# Mutating a nanobody against an archaeal Fe-S cluster assembly protein

The target is an archaeal SUF system NifU family Fe-S cluster assembly protein, or possibly one domain of it: MSEQDQLTEEQEIYKENIIDHYKNPHNKCKLKNSTHTEKGINPMCGDHIVIYLHVTNDTITDVSFEGDGCAISQASISLLTDAIKGKKVTDALKLTESDIYELLGIPISHTRRKCALLSLTTLKKALE

The starting binder is a nanobody (VHH) of 112 residues: EVQLVESGGGLVQAGGSLRLSCVASGIPINRYAMAWYRQPPGNERDWVATIANRLILYADSVKGRFTVSRDNAKNTLYLQMNSLEPEDTATYYCWDQYRRIWGQGTLVTVSS

Modelled complex:
Amino acid sequence: MSEQDQLTEEQEIYKENIIDHYKNPHNKCKLKNSTHTEKGINPMCGDHIVIYLHVTNDTITDVSFEGDGCAISQASISLLTDAIKGKKVTDALKLTESDIYELLGIPISHTRRKCALLSLTTLKKALE
Amino acid sequence: EVQLVESGGGLVQAGGSLRLSCVASGIPINRYAMAWYRQPPGNERDWVATIANRLILYADSVKGRFTVSRDNAKNTLYLQMNSLEPEDTATYYCWDQYRRIWGQGTLVTVSS
Repeated sequence: MSEQDQLTEEQEIYKENIIDHYKNPHNKCKLKNSTHTEKGINPMCGDHIVIYLHVTNDTITDVSFEGDGCAISQASISLLTDAIKGKKVTDALKLTESDIYELLGIPISHTRRKCALLSLTTLKKALE
Repeated sequence: EVQLVESGGGLVQAGGSLRLSCVASGIPINRYAMAWYRQPPGNERDWVATIANRLILYADSVKGRFTVSRDNAKNTLYLQMNSLEPEDTATYYCWDQYRRIWGQGTLVTVSS
């Protein structure tokens, strides 16, 4: 039988959200007066991002990114920055790989795992 | 034009339950990150919960008591609030993160 060849109706909506975030990314800009800056690179395919954070009293008061790469990597960081803006550093640090897969909302193949997770690994390094 | 309209607030006794609704127009409710915030009397707005695609996050103060859900056919975001405490008294706001649009708010008062 086929592998994951077709998406549910709900997953098609999430795929469209990924495409929209890739084409029209949220929070894609340099952040003035960032308190934390971290670069992330996926050496296998050349995806790269830079995350900028402004943290005050354990709160991520602002967040942005720059970068280039595949649709999954760019949508992942665009979606993640929306989800963490205004949150506590401690809450952001509790995010897991599974949370990123839920954020994307569609099945992520083994070969796309590093693309999907570049956002999270870079965020966690920025907050160390 | 994107508009968010909250409803379902009111007076409820401690230990009770209440369900808030946020009806969106101008965009599909499931397209962008949405959130619930609340503003207790005399205080700043506090984050309550966020939904983005399948990811749902809650503030520690409400985790286990509040549940976010949505109905795509009605283009409506819900906040189910159980085991309410007087500290939950606030005006509750729906927030569209992408367009940075607030709803008008709905008042929840929890009496002891």

The site is mostly helical. It includes target residues E10, I13, Y14, E16, N17 and D20, the loop residue H26, and a mix of charged and hydrophobic residues from L79 to G105. Numbering is sequential along each chain, with no antibody scheme.

The structures are computed rather than measured, so every effect on binding is a prediction too. Each mutant is made from and compared with the best design so far, called the reference.

## 1. L55->P + Y98->I

Binder L55 in CDR2 rests on target D99, E102 and L103, with a backbone-to-backbone hydrogen bond to E102, while Y98 in CDR3 touches target H26. Does L55->P + Y98->I favour or disfavour binding?

It is predicted to disfavour binding strongly, and no reliable pose emerges. Proline lacks an amide hydrogen and constrains the backbone, which could spoil the pairing with E102, but losing the aromatic ring at 98 may also matter.

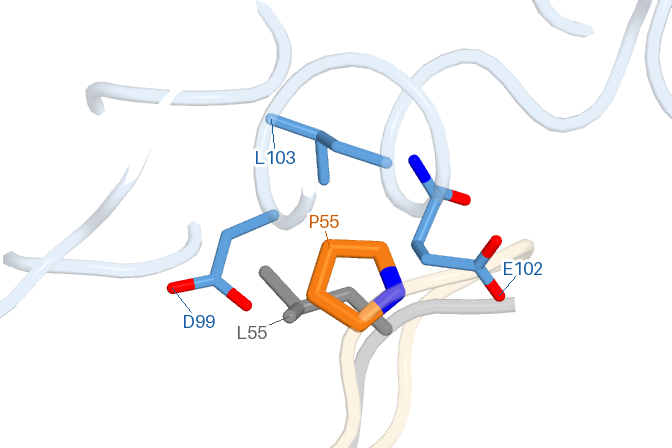
L55->P laid onto the earlier pose, with the old side chain gray, the new one orange, and target D99, E102 and L103 blue. Throughout, dashed lines are the polar contacts of just the one model drawn; the text counts only contacts that most of the models share.

## 2. A52->G

Binder A52 in CDR2 only grazes target E102 and L103. What consequence does A52->G have?

Predicted binding becomes much weaker, and the binder cannot be placed with confidence. So little contact hardly explains the loss; glycine may make the loop too flexible.

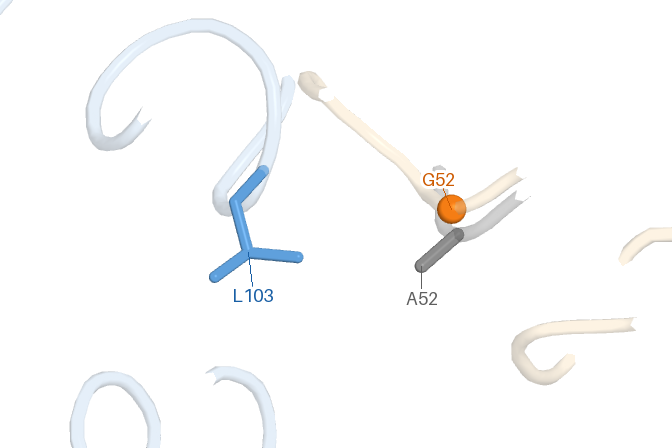
A52->G laid onto the earlier pose, beside target L103.

## 3. N30->I

In CDR1, binder N30 lies against target I13 and has a backbone hydrogen bond to N17. Is N30->I a good idea or a bad one?

A good idea: predicted affinity rises, and this mutant becomes the reference. I30 lacks that hydrogen bond but contacts target E10, I13 and Y14. A hydrophobic side chain probably suits this helix face better than a polar amide.

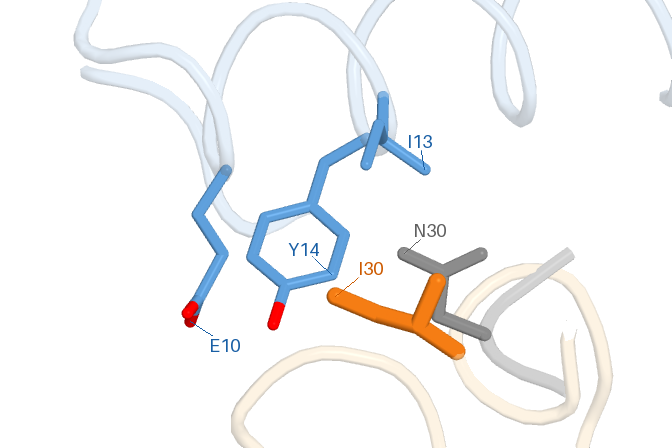
N30->I with target E10, I13 and Y14.

## 4. T50->Y + N53->I

In CDR2, binder T50 hydrogen-bonds to target K87. Binder N53 touches target Y14 and L103 and hydrogen-bonds to N17 and the L103 backbone. Does T50->Y + N53->I help or hinder binding?

It hinders modelled binding severely, leaving no trustworthy pose. Isoleucine cannot make asparagine's side-chain hydrogen bonds, and tyrosine may crowd position 50. Either or both could be responsible.

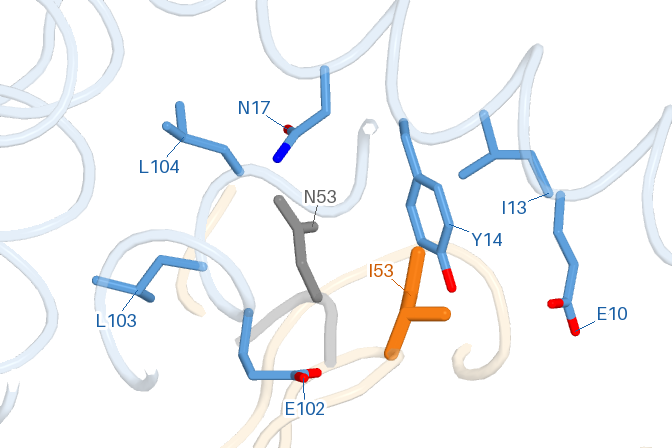
N53->I with target residues including Y14, N17 and L103.

## 5. A52->G

With I30 in place, binder A52 still just brushes target E102 and L103. What does A52->G do in this setting?

Binding is again expected to be far weaker, with no dependable pose. The gain in CDR1 apparently cannot offset what glycine costs CDR2.

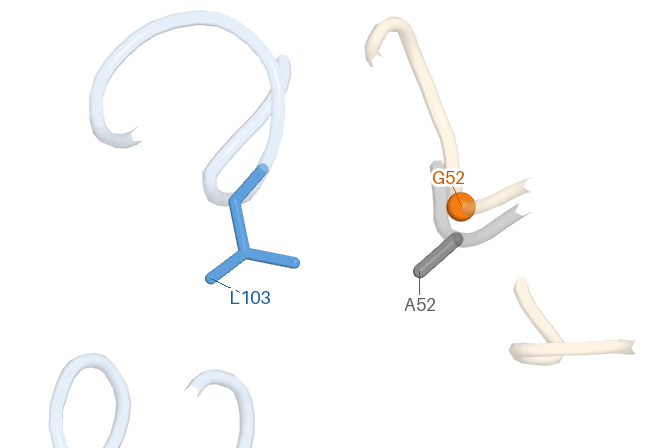
A52->G overlaid on the earlier pose, near target L103.

## 6. R100->K

Binder R100 in CDR3 sits near another positive charge, target K85. Good idea or bad to make R100->K?

Neither, really. Predicted binding holds about steady, and the reference keeps R100. Lysine leaves the same charge near K85, so any repulsion presumably remains.

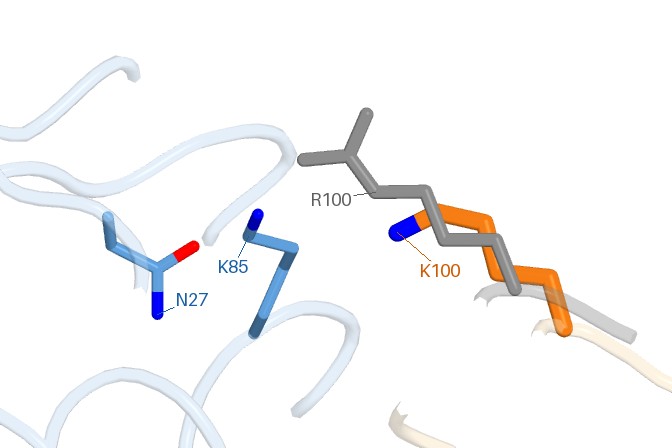
R100->K with target N27 and K85.

## 7. A52->L

The methyl group of binder A52 scarcely reaches the target at E102 and L103. Does A52->L favour or disfavour binding?

It favours binding in the model, and L52 joins I30 in the reference. Leucine settles against target L79, A83 and L103, probably covering a hydrophobic patch that alanine is too short to fill.

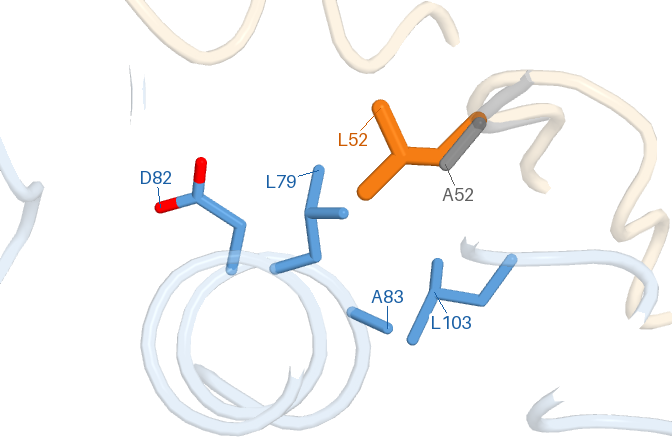
A52->L with target L79, D82, A83 and L103.

## 8. N53->Y

Binder N53 links target N17 and the L103 backbone through hydrogen bonds, while touching Y14 and L103. What follows from N53->Y?

Computed binding becomes much weaker. Tyrosine contacts target Y14, N17, L79 and L103 and still bonds to N17, but the bond to the L103 backbone disappears. Broader contact seems a poor substitute for a short polar bridge.

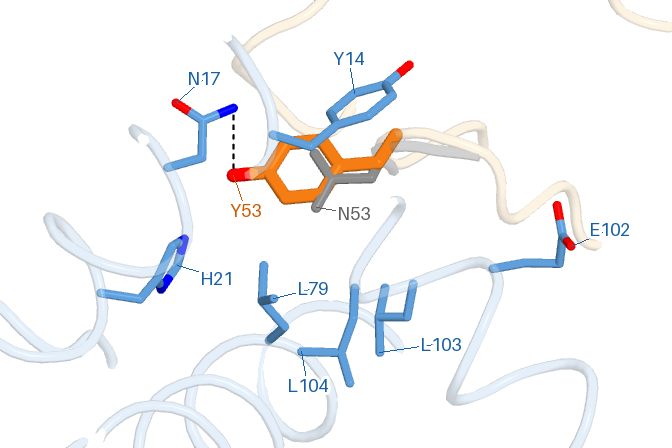
N53->Y with target residues including Y14, N17, L79 and L103.

## 9. L52->R

Binder L52 nestles against target L79, A83 and L103. Is L52->R a good idea or a bad one?

A bad idea; predicted binding drops sharply, and the pose becomes uncertain. The likely cost is putting a long, charged side chain on a hydrophobic patch, where it must shed water.

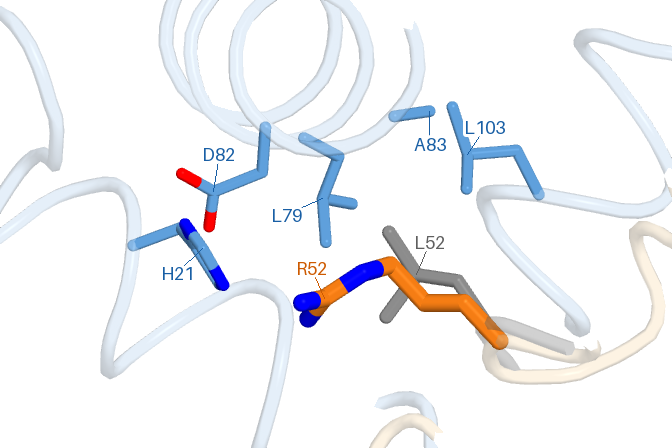
L52->R with target H21, L79, D82, A83 and L103.

## 10. L52->I + Q97->E

Binder L52 covers that same patch, and Q97 in CDR3 hydrogen-bonds to the backbone of target D82. Does L52->I + Q97->E work for or against binding?

It is predicted to work for binding, and both mutations enter the reference. I52 contacts target D82, A83 and L103, while E97 forms a salt bridge with target K87, which loses its hydrogen bond to binder T50. Backbone hydrogen bonds return between binder I30 and target N17, and between binder L55 and target E102. The new charge pair plausibly helps, but neither mutation can be credited alone.

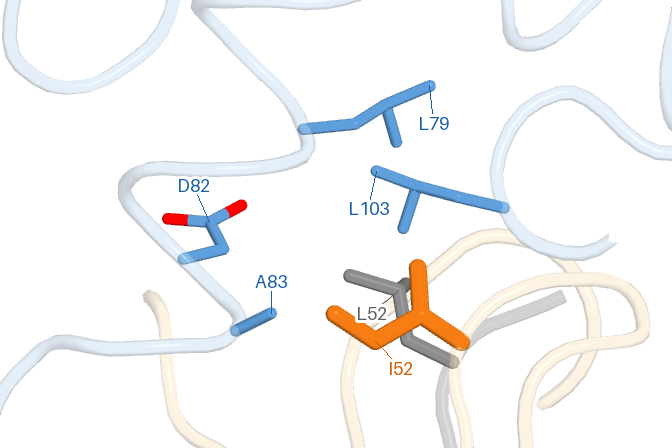
L52->I with target L79, D82, A83 and L103.

## 11. I52->A

Binder I52 now leans on target D82, A83 and L103. What consequence does I52->A have?

Modelled binding becomes far weaker. Alanine makes only glancing contact with target E102 and L103, suggesting that hydrophobic bulk here still matters with E97 present.

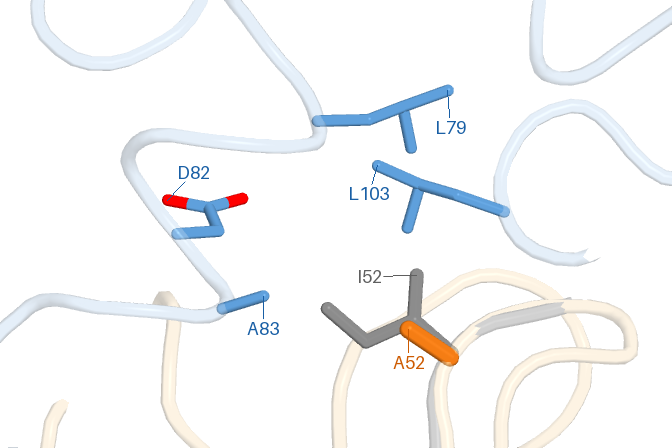
I52->A with target L79, D82, A83 and L103.

## 12. N53->G

Binder N53 touches target Y14 and keeps its bonds to N17 and the L103 backbone. Is N53->G a good move or a bad one?

A bad one; expected affinity falls steeply. Glycine makes just a backbone hydrogen bond to target Y14. The backbone bonds from binder I30 and L55 also vanish, as does the E97 salt bridge, so asparagine may help position the wider interface.

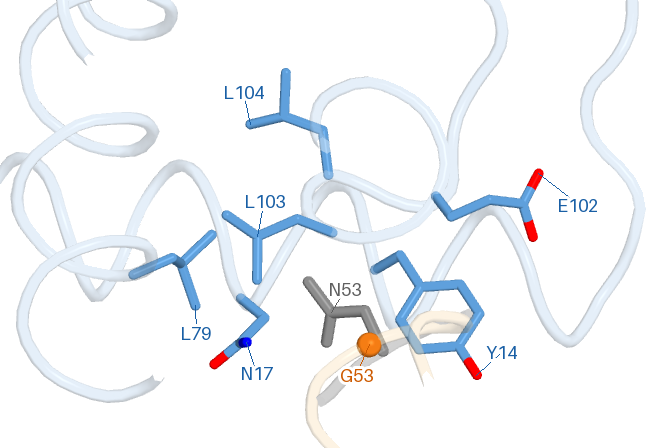
N53->G with target residues including Y14, N17 and L103.

## 13. I30->L + R54->K

Binder I30 contacts target I13 and Y14, with a backbone bond to N17. Binder R54 in CDR2 lies against target Y14, E102 and G105, holding E102 by a salt bridge and a backbone hydrogen bond. Does I30->L + R54->K favour or disfavour binding?

It disfavours predicted binding. K54 keeps all of arginine's contacts, while L30 keeps I13 and N17 but loses Y14. That hints at a poorer fit for leucine in this mutant, though lysine's share cannot be separated.

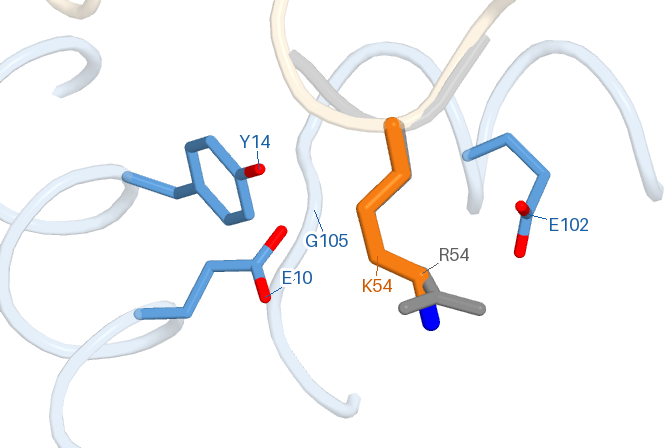
R54->K with target E10, Y14, E102 and G105.

## 14. L55->Y

Binder L55 sits on target D99, E102 and L103, its backbone paired with that of E102. What does L55->Y do to binding?

Binding is computed to be much weaker. The ring adds contacts with target A83 and L95, but the backbone bond goes. Binder L57 shifts from target L95 to K87, and binder D60 and E97 lose their salt bridges to target K94 and K87, respectively. The larger side chain probably pushes its neighbours out of place.

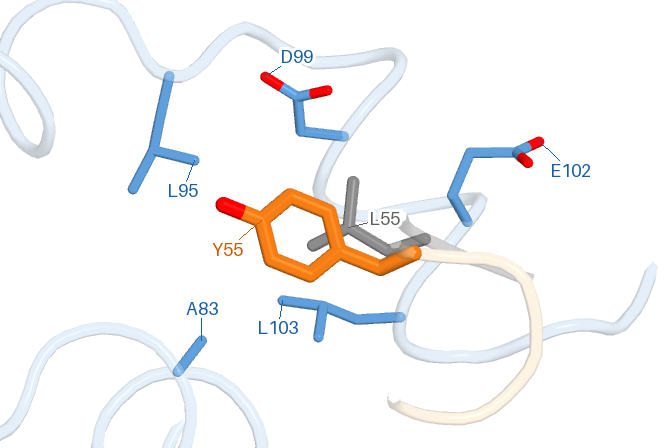
L55->Y with target A83, L95, D99, E102 and L103.

## 15. R54->V

Binder R54 offers target E102 both a salt bridge and a backbone bond, and also touches Y14 and G105. Is R54->V a good idea or a bad one?

Neither: predicted binding is about level, so the reference keeps R54. Valine preserves everything but the salt bridge, while binder N72 gains a hydrogen bond to target E10 and binder E97 meets target D82. Either the charge matters little or these gains compensate.

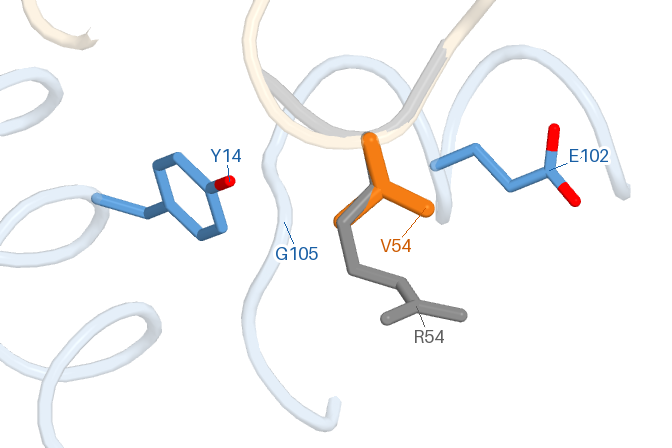
R54->V with target Y14, E102 and G105.

## 16. I30->L + T50->R

Binder I30 rests on target I13 and Y14 with its backbone bond to N17, while binder T50 now only skims target K87. Does I30->L + T50->R favour or disfavour binding?

It strongly disfavours binding in the model. L30 keeps those contacts and adds target E10. R50 touches target A83 and hydrogen-bonds to the backbones of A83 and K85. Binder framework residues W47 and L57 lose contact with target K87 and L95, respectively, and binder L55 loses its backbone bond. Crowding by arginine seems likely, though neither mutation is tested alone.

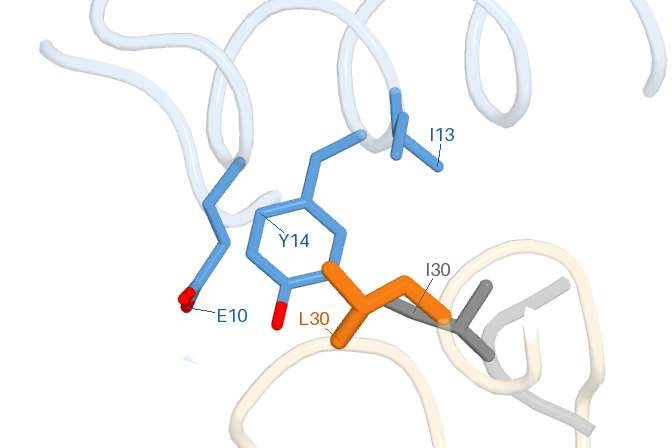
I30->L with target E10, I13 and Y14.

## What does this target want from a binder?

The best design is mutant 10, which carries N30->I + A52->I + Q97->E and is predicted to bind far better than the start, with a confidently modelled interface.

Its sequence is: EVQLVESGGGLVQAGGSLRLSCVASGIPIIRYAMAWYRQPPGNERDWVATIINRLILYADSVKGRFTVSRDNAKNTLYLQMNSLEPEDTATYYCWDEYRRIWGQGTLVTVSS

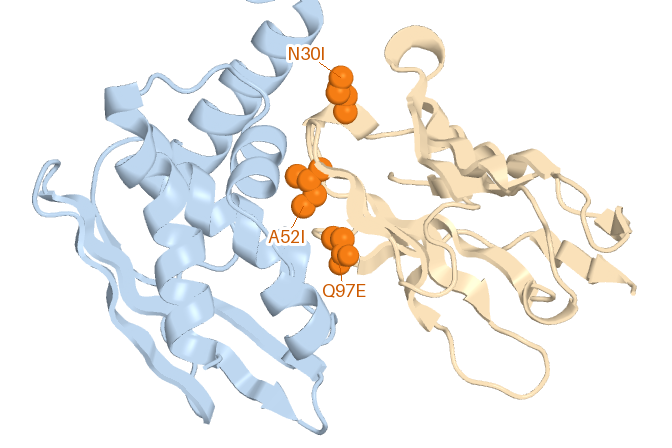
The whole final complex, with the target pale blue, the binder pale orange, and side chains that differ from the start as orange spheres.

The predictions favour hydrophobic side chains at two binder positions: isoleucine at 30, against target I13 and Y14, and isoleucine or leucine at 52, against target A83 and L103. They also favour keeping asparagine at 53, bridging target N17 and the L103 backbone, and leucine at 55. Position 54 accepts arginine or valine, both retaining the backbone bond to target E102.

Around this core, glutamate at 97 pairs with target K87, although its benefit is seen only together with L52->I. Binder R31 forms salt bridges with target E16 and D20, and binder D60 with target K94, but neither is tested by mutation.

The predictions argue against glycine, alanine or arginine at 52, against replacing N53, and against tyrosine at 55. Proline at 55, leucine at 30, isoleucine at 98 and bulky residues at 50 are suspect, though seen only in double mutants. Extra contacts alone are a poor guide, since a large side chain can touch more of the target while disrupting the hydrogen bonds and salt bridges around it.